Substitutions in a minibinder against a GNAT family N-acetyltransferase

The target was a GNAT family N-acetyltransferase from Pseudomonadota.

Target sequence: MHIALHDKSLEIRLTRAAQQALARRATPLVAEMELLFSCLLRKRVHFGEVLAQSTPVNDRLAVRFRPIMTRHCSVAEGGRTPPSDDFPIANPRPYVPSWLAIDYRRGEWVGTFGYVN

Starting binder sequence: SGPIKSMSFAEVEAEARWLGRKMARAAKALLAKVKSASSERDRRRYRRALNELLFLAARPLVLQLPDGKVFEIRFNLREEGSTNFTVRVTVRQL

Here is the predicted structure of the unmutated complex.
Amino acid sequence: MHIALHDKSLEIRLTRAAQQALARRATPLVAEMELLFSCLLRKRVHFGEVLAQSTPVNDRLAVRFRPIMTRHCSVAEGGRTPPSDDFPIANPRPYVPSWLAIDYRRGEWVGTFGYVN
Amino acid sequence: SGPIKSMSFAEVEAEARWLGRKMARAAKALLAKVKSASSERDRRRYRRALNELLFLAARPLVLQLPDGKVFEIRFNLREEGSTNFTVRVTVRQL
Repeated sequence: MHIALHDKSLEIRLTRAAQQALARRATPLVAEMELLFSCLLRKRVHFGEVLAQSTPVNDRLAVRFRPIMTRHCSVAEGGRTPPSDDFPIANPRPYVPSWLAIDYRRGEWVGTFGYVN
Repeated sequence: SGPIKSMSFAEVEAEARWLGRKMARAAKALLAKVKSASSERDRRRYRRALNELLFLAARPLVLQLPDGKVFEIRFNLREEGSTNFTVRVTVRQL
């Protein structure tokens, strides 16, 4: 399944468990792909329900790509959310991922994203 | 960590150099993990992470500040010997 995000094709990969869990939801799921520039270009997927600035994939799923700057990367490894700001990239397209994989395991959403060589 | 504000060229250059140094340190750390990996699965995982970092760092970074200034930042990461990375950072106001 493919969508356009900032004029780049993003492949969405859903496991069967993720598809079934999405179908059971009352509200759309938002998968926010976060690229942390100040944190060794770390990747994180955050799941929520805020549709602002998201791109629909279907009736049950939307996605968002969010470049982030923070100066306090070392505190994030303890599982706490660090303070962060949007990184004001004029054109985010070069950093938009090529694929996003979503699974649902034991009541939790799991996501990873990546790039093609 | 606060909102990105209006910044002078010198301030953008200082931030870009700081970010470049962090990228070089990350690349060095990943390279060390590739070389010390105890399994082929881990070695491939660390190699993929290193290649991805290098791919992302090679993209020109274009920032548009609130006052309308636009800066292009380029990072040139180079492997030195078998154990290190250095970075050259170029900042240009557009």

All structures and effects on binding were computed rather than measured, and may be mistaken.

The first variant combined L61I and L63Y in the binder's first strand and scored far below the starting design, which remained the reference. Both leucines had rested against target F87 and I89, with L61 also reaching Y95. The variant could not be placed reliably on the target. Altered branching or added bulk may have spoiled the hydrophobic fit, but the effects could not be separated.

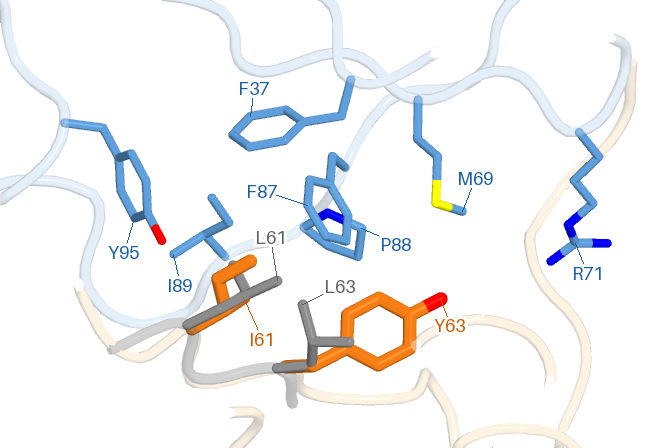
L61I and L63Y near target F87, I89 and Y95, with old side chains in gray, new ones in orange and target residues in blue. Each close-up shows one of several predicted models, with close polar atoms joined by dashes; the text follows the consensus of the predictions, so the two can differ.

L53I, in the binder's second helix, decreased predicted affinity and was not kept. Leucine had contacted target L41, whereas isoleucine left the binding arrangement uncertain. Since the two are the same size, shape or helix preference probably mattered.

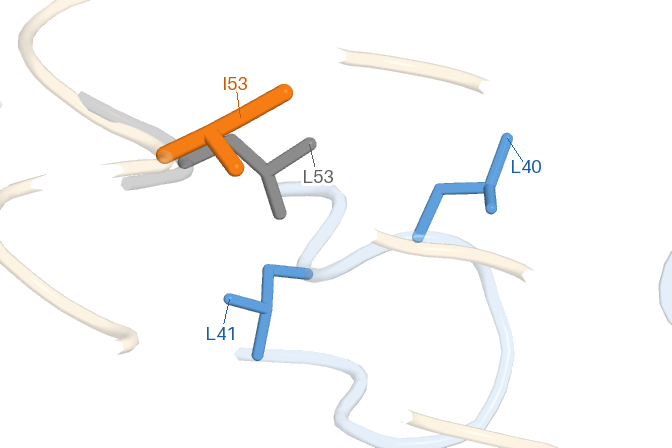
L53I beside target L40 and L41.

A57E, in the same helix, made the design much less likely to bind, by the model. Alanine had only grazed target L41, and glutamate gave no dependable complex. A larger, charged side chain was probably hard to accommodate beside that leucine.

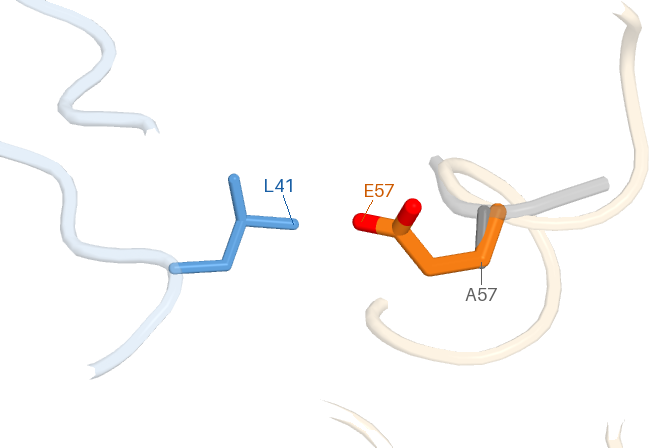
A57E beside target L41.

S1G with V70I left the score essentially unchanged, and neither was retained. The binder's terminal serine had brushed target R71 and D85, while glycine made no lasting contact. Position 70, in the second strand, had no steady partner before or after.

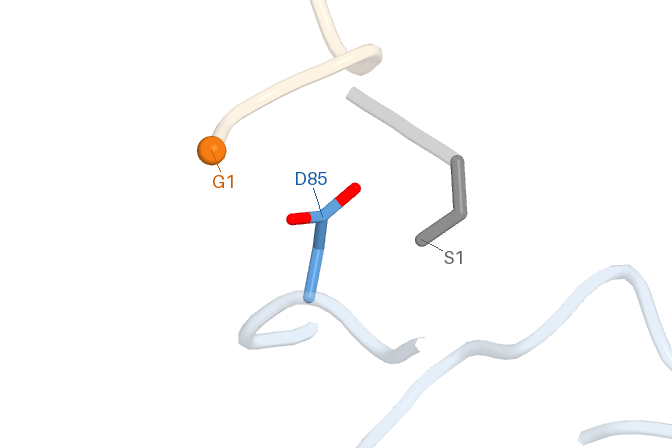
S1G near target D85, with the old binder superimposed on the new pose.

R59P, in the loop before the first strand, greatly increased predicted affinity and gave a new reference. Proline lay against target P94 and Y95, as arginine had, but gave up a backbone hydrogen bond to Y95. Its ring may have held the loop in a favorable shape. Contacts also shifted elsewhere: binder I4, K22 and L61 gained target M69, L40 and F37, respectively, while binder E15 lost its salt bridge to target R71, and binder W18 left target S38 and R71.

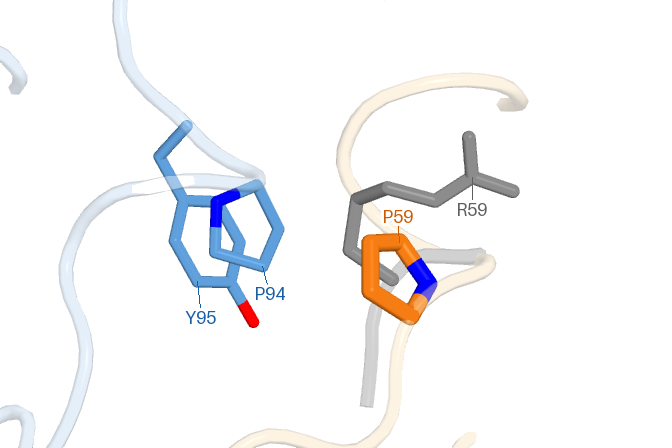
R59P beside target P94 and Y95.

L56V, in the second helix, scored far below this reference. Valine still met target L41, Y95 and Y115 but no longer reached L35. The shorter side chain probably left this hydrophobic patch incompletely filled, and valine is also less suited to a helix.

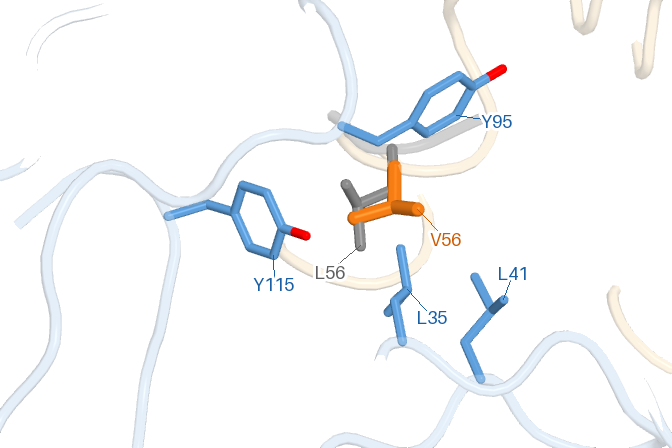
L56V among target L35, L41, Y95 and Y115.

The variant carrying I4M and E15M was superior by the score and became the reference. In the N-terminal loop, residue 4 kept target P88 and exchanged M69 for F87. In the first helix, M15 engaged target M69 and F87, where glutamate had been left without a stable partner. Flexible, nonpolar side chains plausibly suited this surface, although neither substitution was tested alone.

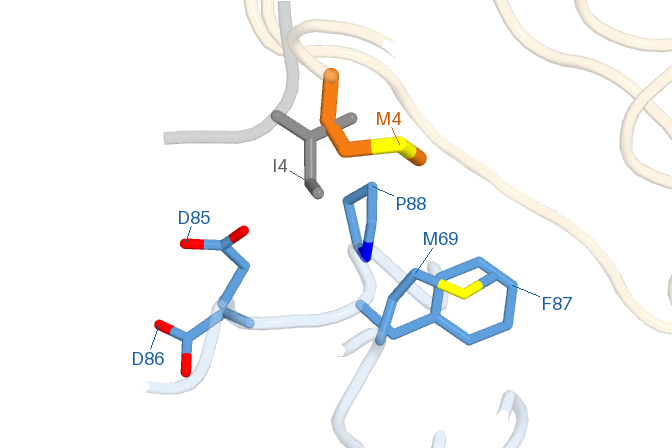
I4M near target M69, F87 and P88.

K22A with E52D scored about level with the reference and was not carried forward. In the first helix, K22 had contacted target L40 and hydrogen-bonded to the backbone of S38, whereas alanine touched C39 instead. In the second helix, aspartate preserved glutamate's salt bridge to target K43 and its contact with Y115, suggesting that a shorter acid could serve.

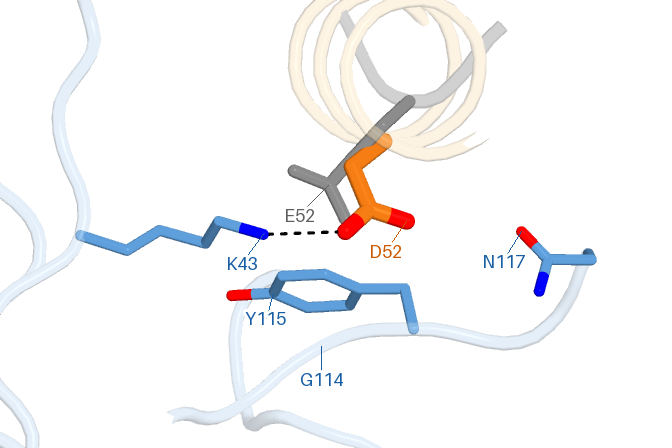
E52D beside target K43 and Y115.

With L61F, predicted affinity decreased sharply. Phenylalanine kept the contacts with target F37, I89 and Y95 but lost F87. The rigid ring presumably fitted this largely aromatic site less well than leucine, so hydrophobicity alone did not appear sufficient.

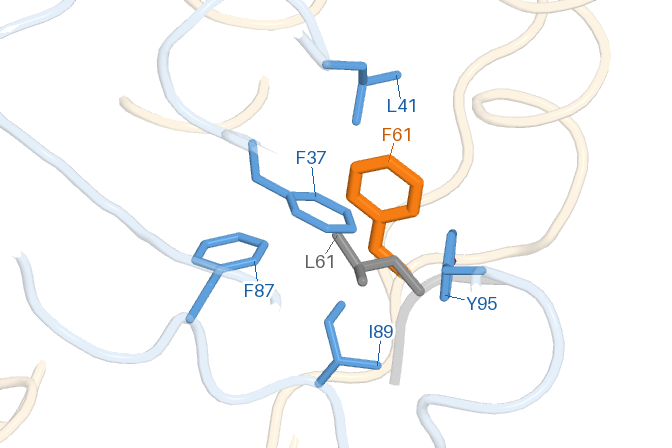
L61F among target F37, F87, I89 and Y95.

L56I with L63V was inferior by the score. Isoleucine retained target L35, Y95 and Y115 and added L41, while valine kept F87 but traded I89 for P88. Binder K22 also lost its hold on target S38 and L40. Shortening residue 63 was a plausible cause, though a cost from isoleucine could not be excluded.

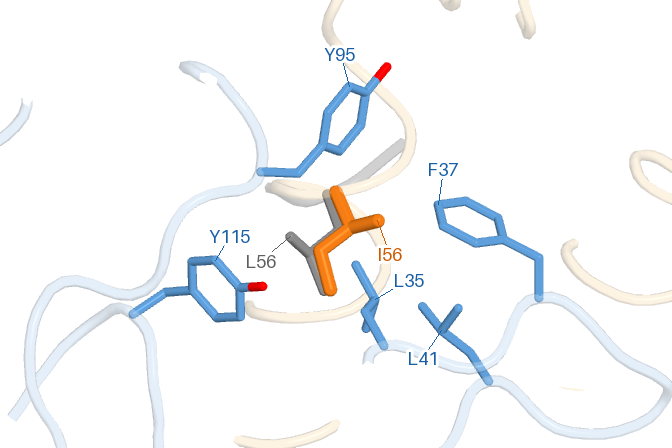
L56I among target L35, L41, Y95 and Y115.

W18Y with E52S scored below the reference. In the first helix, tryptophan had leaned on target S38, whereas tyrosine only skimmed C73. Serine lost the salt bridge and scarcely reached target K43 or Y115. Either loss could have accounted for the decline.

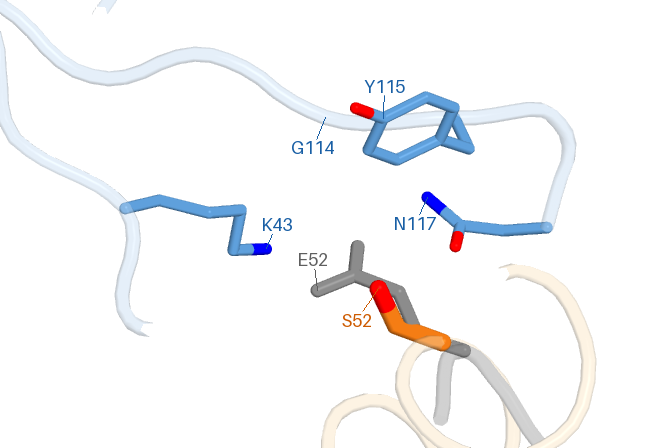
E52S near target K43 and Y115.

P59Q with Q64E left the design less likely to bind, by the model. Glutamine at 59 stayed against target P94 and Y95 and restored the backbone hydrogen bond to Y95. Residue 64, in the first strand, kept its backbone pairing with target P88. The result fitted a benefit from proline's rigidity, although the added charge may also have contributed.

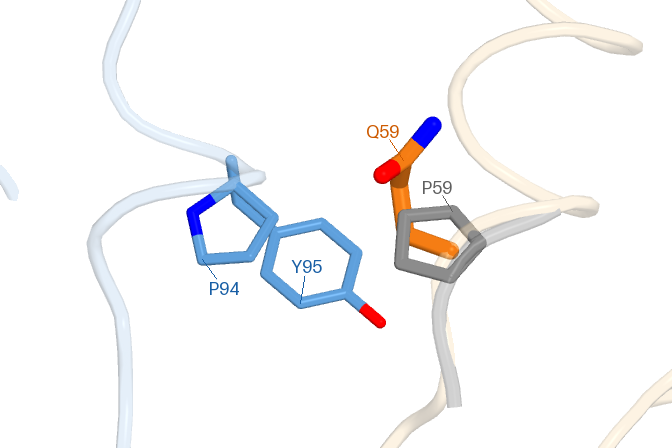
P59Q beside target P94 and Y95.

S8T made no appreciable difference to predicted affinity, and the reference stood. Neither serine nor threonine at this loop position had a persistent contact with the target.

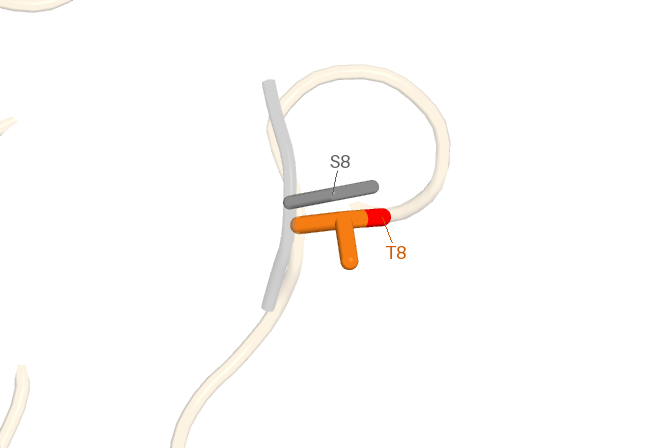
S8T, with no target residue near enough to be drawn.

Combining K22S with L63A decreased predicted affinity. Serine touched target C39 in place of S38 and L40, while alanine made only glancing contact with the stretch from F87 to A90. Because the earlier variant containing K22A had tolerated a similar shift, the loss of leucine's packing against target F87 and I89 was the likelier cause.

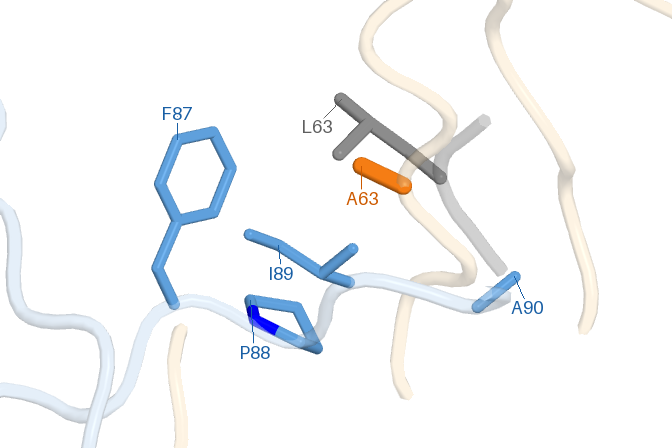
L63A near target F87, P88, I89 and A90.

A26Q, in the first helix, scored above the reference and replaced it. Alanine had contacted only target L40. Glutamine also reached L41 and hydrogen-bonded to its backbone, so its length and amide group probably both helped. Elsewhere, binder W18 gained target C39, M69 and R71, while binder K22 released S38 and L40.

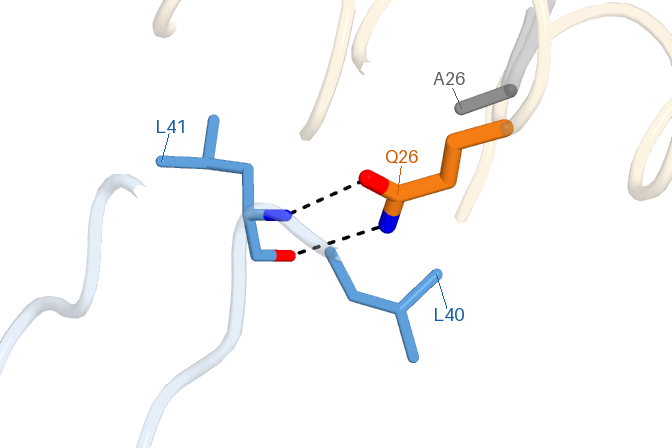
A26Q beside target L40 and L41.

E52R produced a large decrease in predicted affinity. Glutamate had formed a salt bridge with target K43 and lain against Y115. Arginine instead brought a positive charge close to that lysine, presumably turning attraction into repulsion.

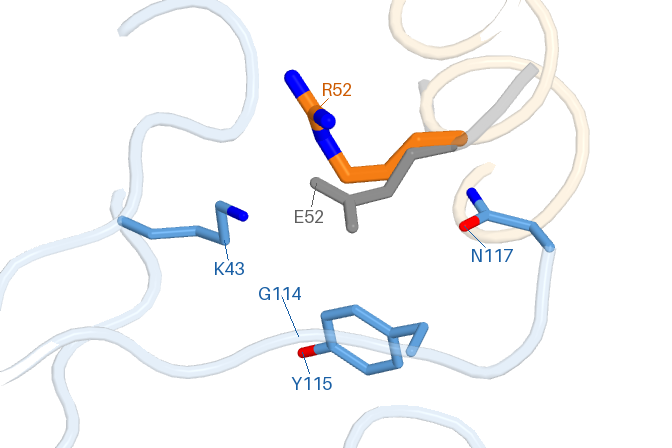
E52R near target K43 and Y115.

By the score, W18Y with E52F was inferior to the reference. Tyrosine kept target R71 but lacked tryptophan's contacts with S38, C39 and M69. Phenylalanine spread across target L35, L41, K43 and Y115 but could form no salt bridge. Its broader packing apparently did not offset the combined losses.

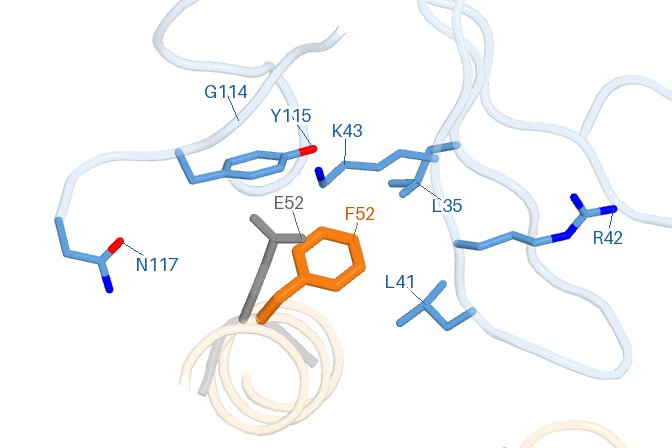
E52F among target L35, L41, K43 and Y115.

The E52K variant scored far below the reference. Like arginine, lysine replaced the salt bridge with a positive charge beside target K43. Both basic residues fared worse than the variants carrying neutral ones here, which supported repulsion as the explanation.

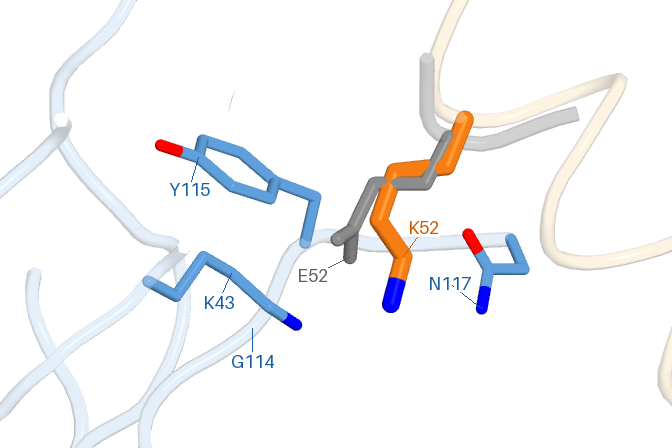
E52K near target K43 and Y115.

W18R with V62I was less likely to bind than the reference, by the model. Arginine kept none of tryptophan's contacts, and binder Q26 lost its hydrogen bond to target L41. In the first strand, isoleucine preserved valine's packing and backbone pairing with target A90 and added N91. This pointed to residue 18 as the liability without isolating it.

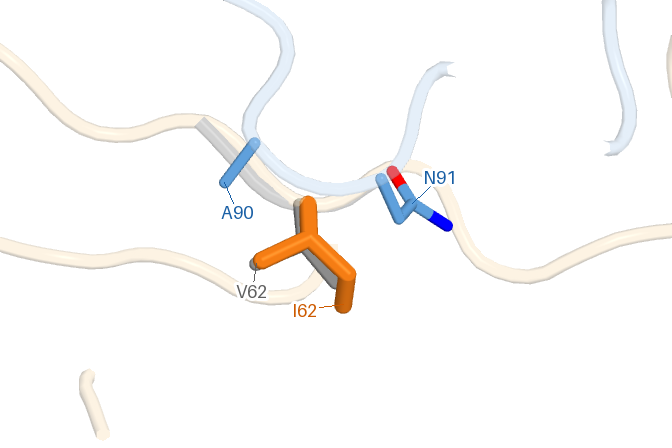
V62I beside target A90 and N91.

The best design overall was the A26Q variant, which also carried I4M, E15M and R59P. It scored far above the starting design, and its interface was predicted with confidence.

Final binder sequence: SGPMKSMSFAEVEAMARWLGRKMARQAKALLAKVKSASSERDRRRYRRALNELLFLAAPPLVLQLPDGKVFEIRFNLREEGSTNFTVRVTVRQL

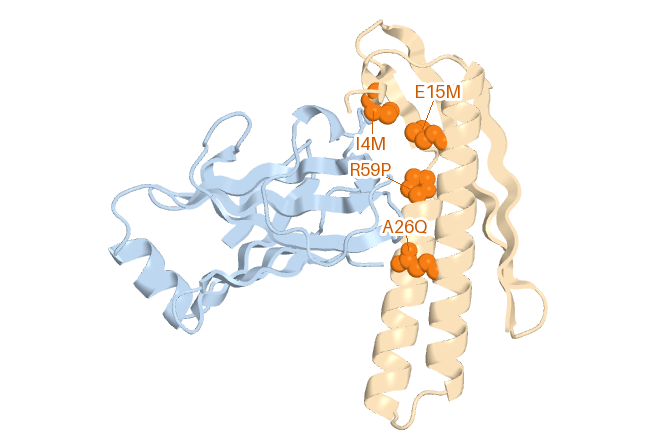
The final complex, with the target in pale blue, the binder in pale orange and side chains that differ from the start as orange spheres.

Taken together, the predictions favored a closely fitted hydrophobic interface built on leucines. Binder L53 and L56 covered the target patch formed by L35, L41, Y95 and Y115, while binder L61 and L63 covered target F87 and I89. Alongside them, the backbones of binder residues 62 and 64 paired with target A90 and P88. Around this core, the preferred binder residues were proline at 59 against target P94, methionines at 4 and 15 over target M69, F87 and P88, and glutamine at 26 reaching the backbone of target L41. An acid was favored at 52, opposite target K43, and tryptophan probably at 18, although it was never replaced alone.

The predictions weighed most heavily against a positive charge at binder position 52, glutamate in place of the small alanine at 57, a short valine at 56 and a bulky phenylalanine at 61. Every variant that altered one of the core leucines scored lower, even when the replacement was as similar as isoleucine.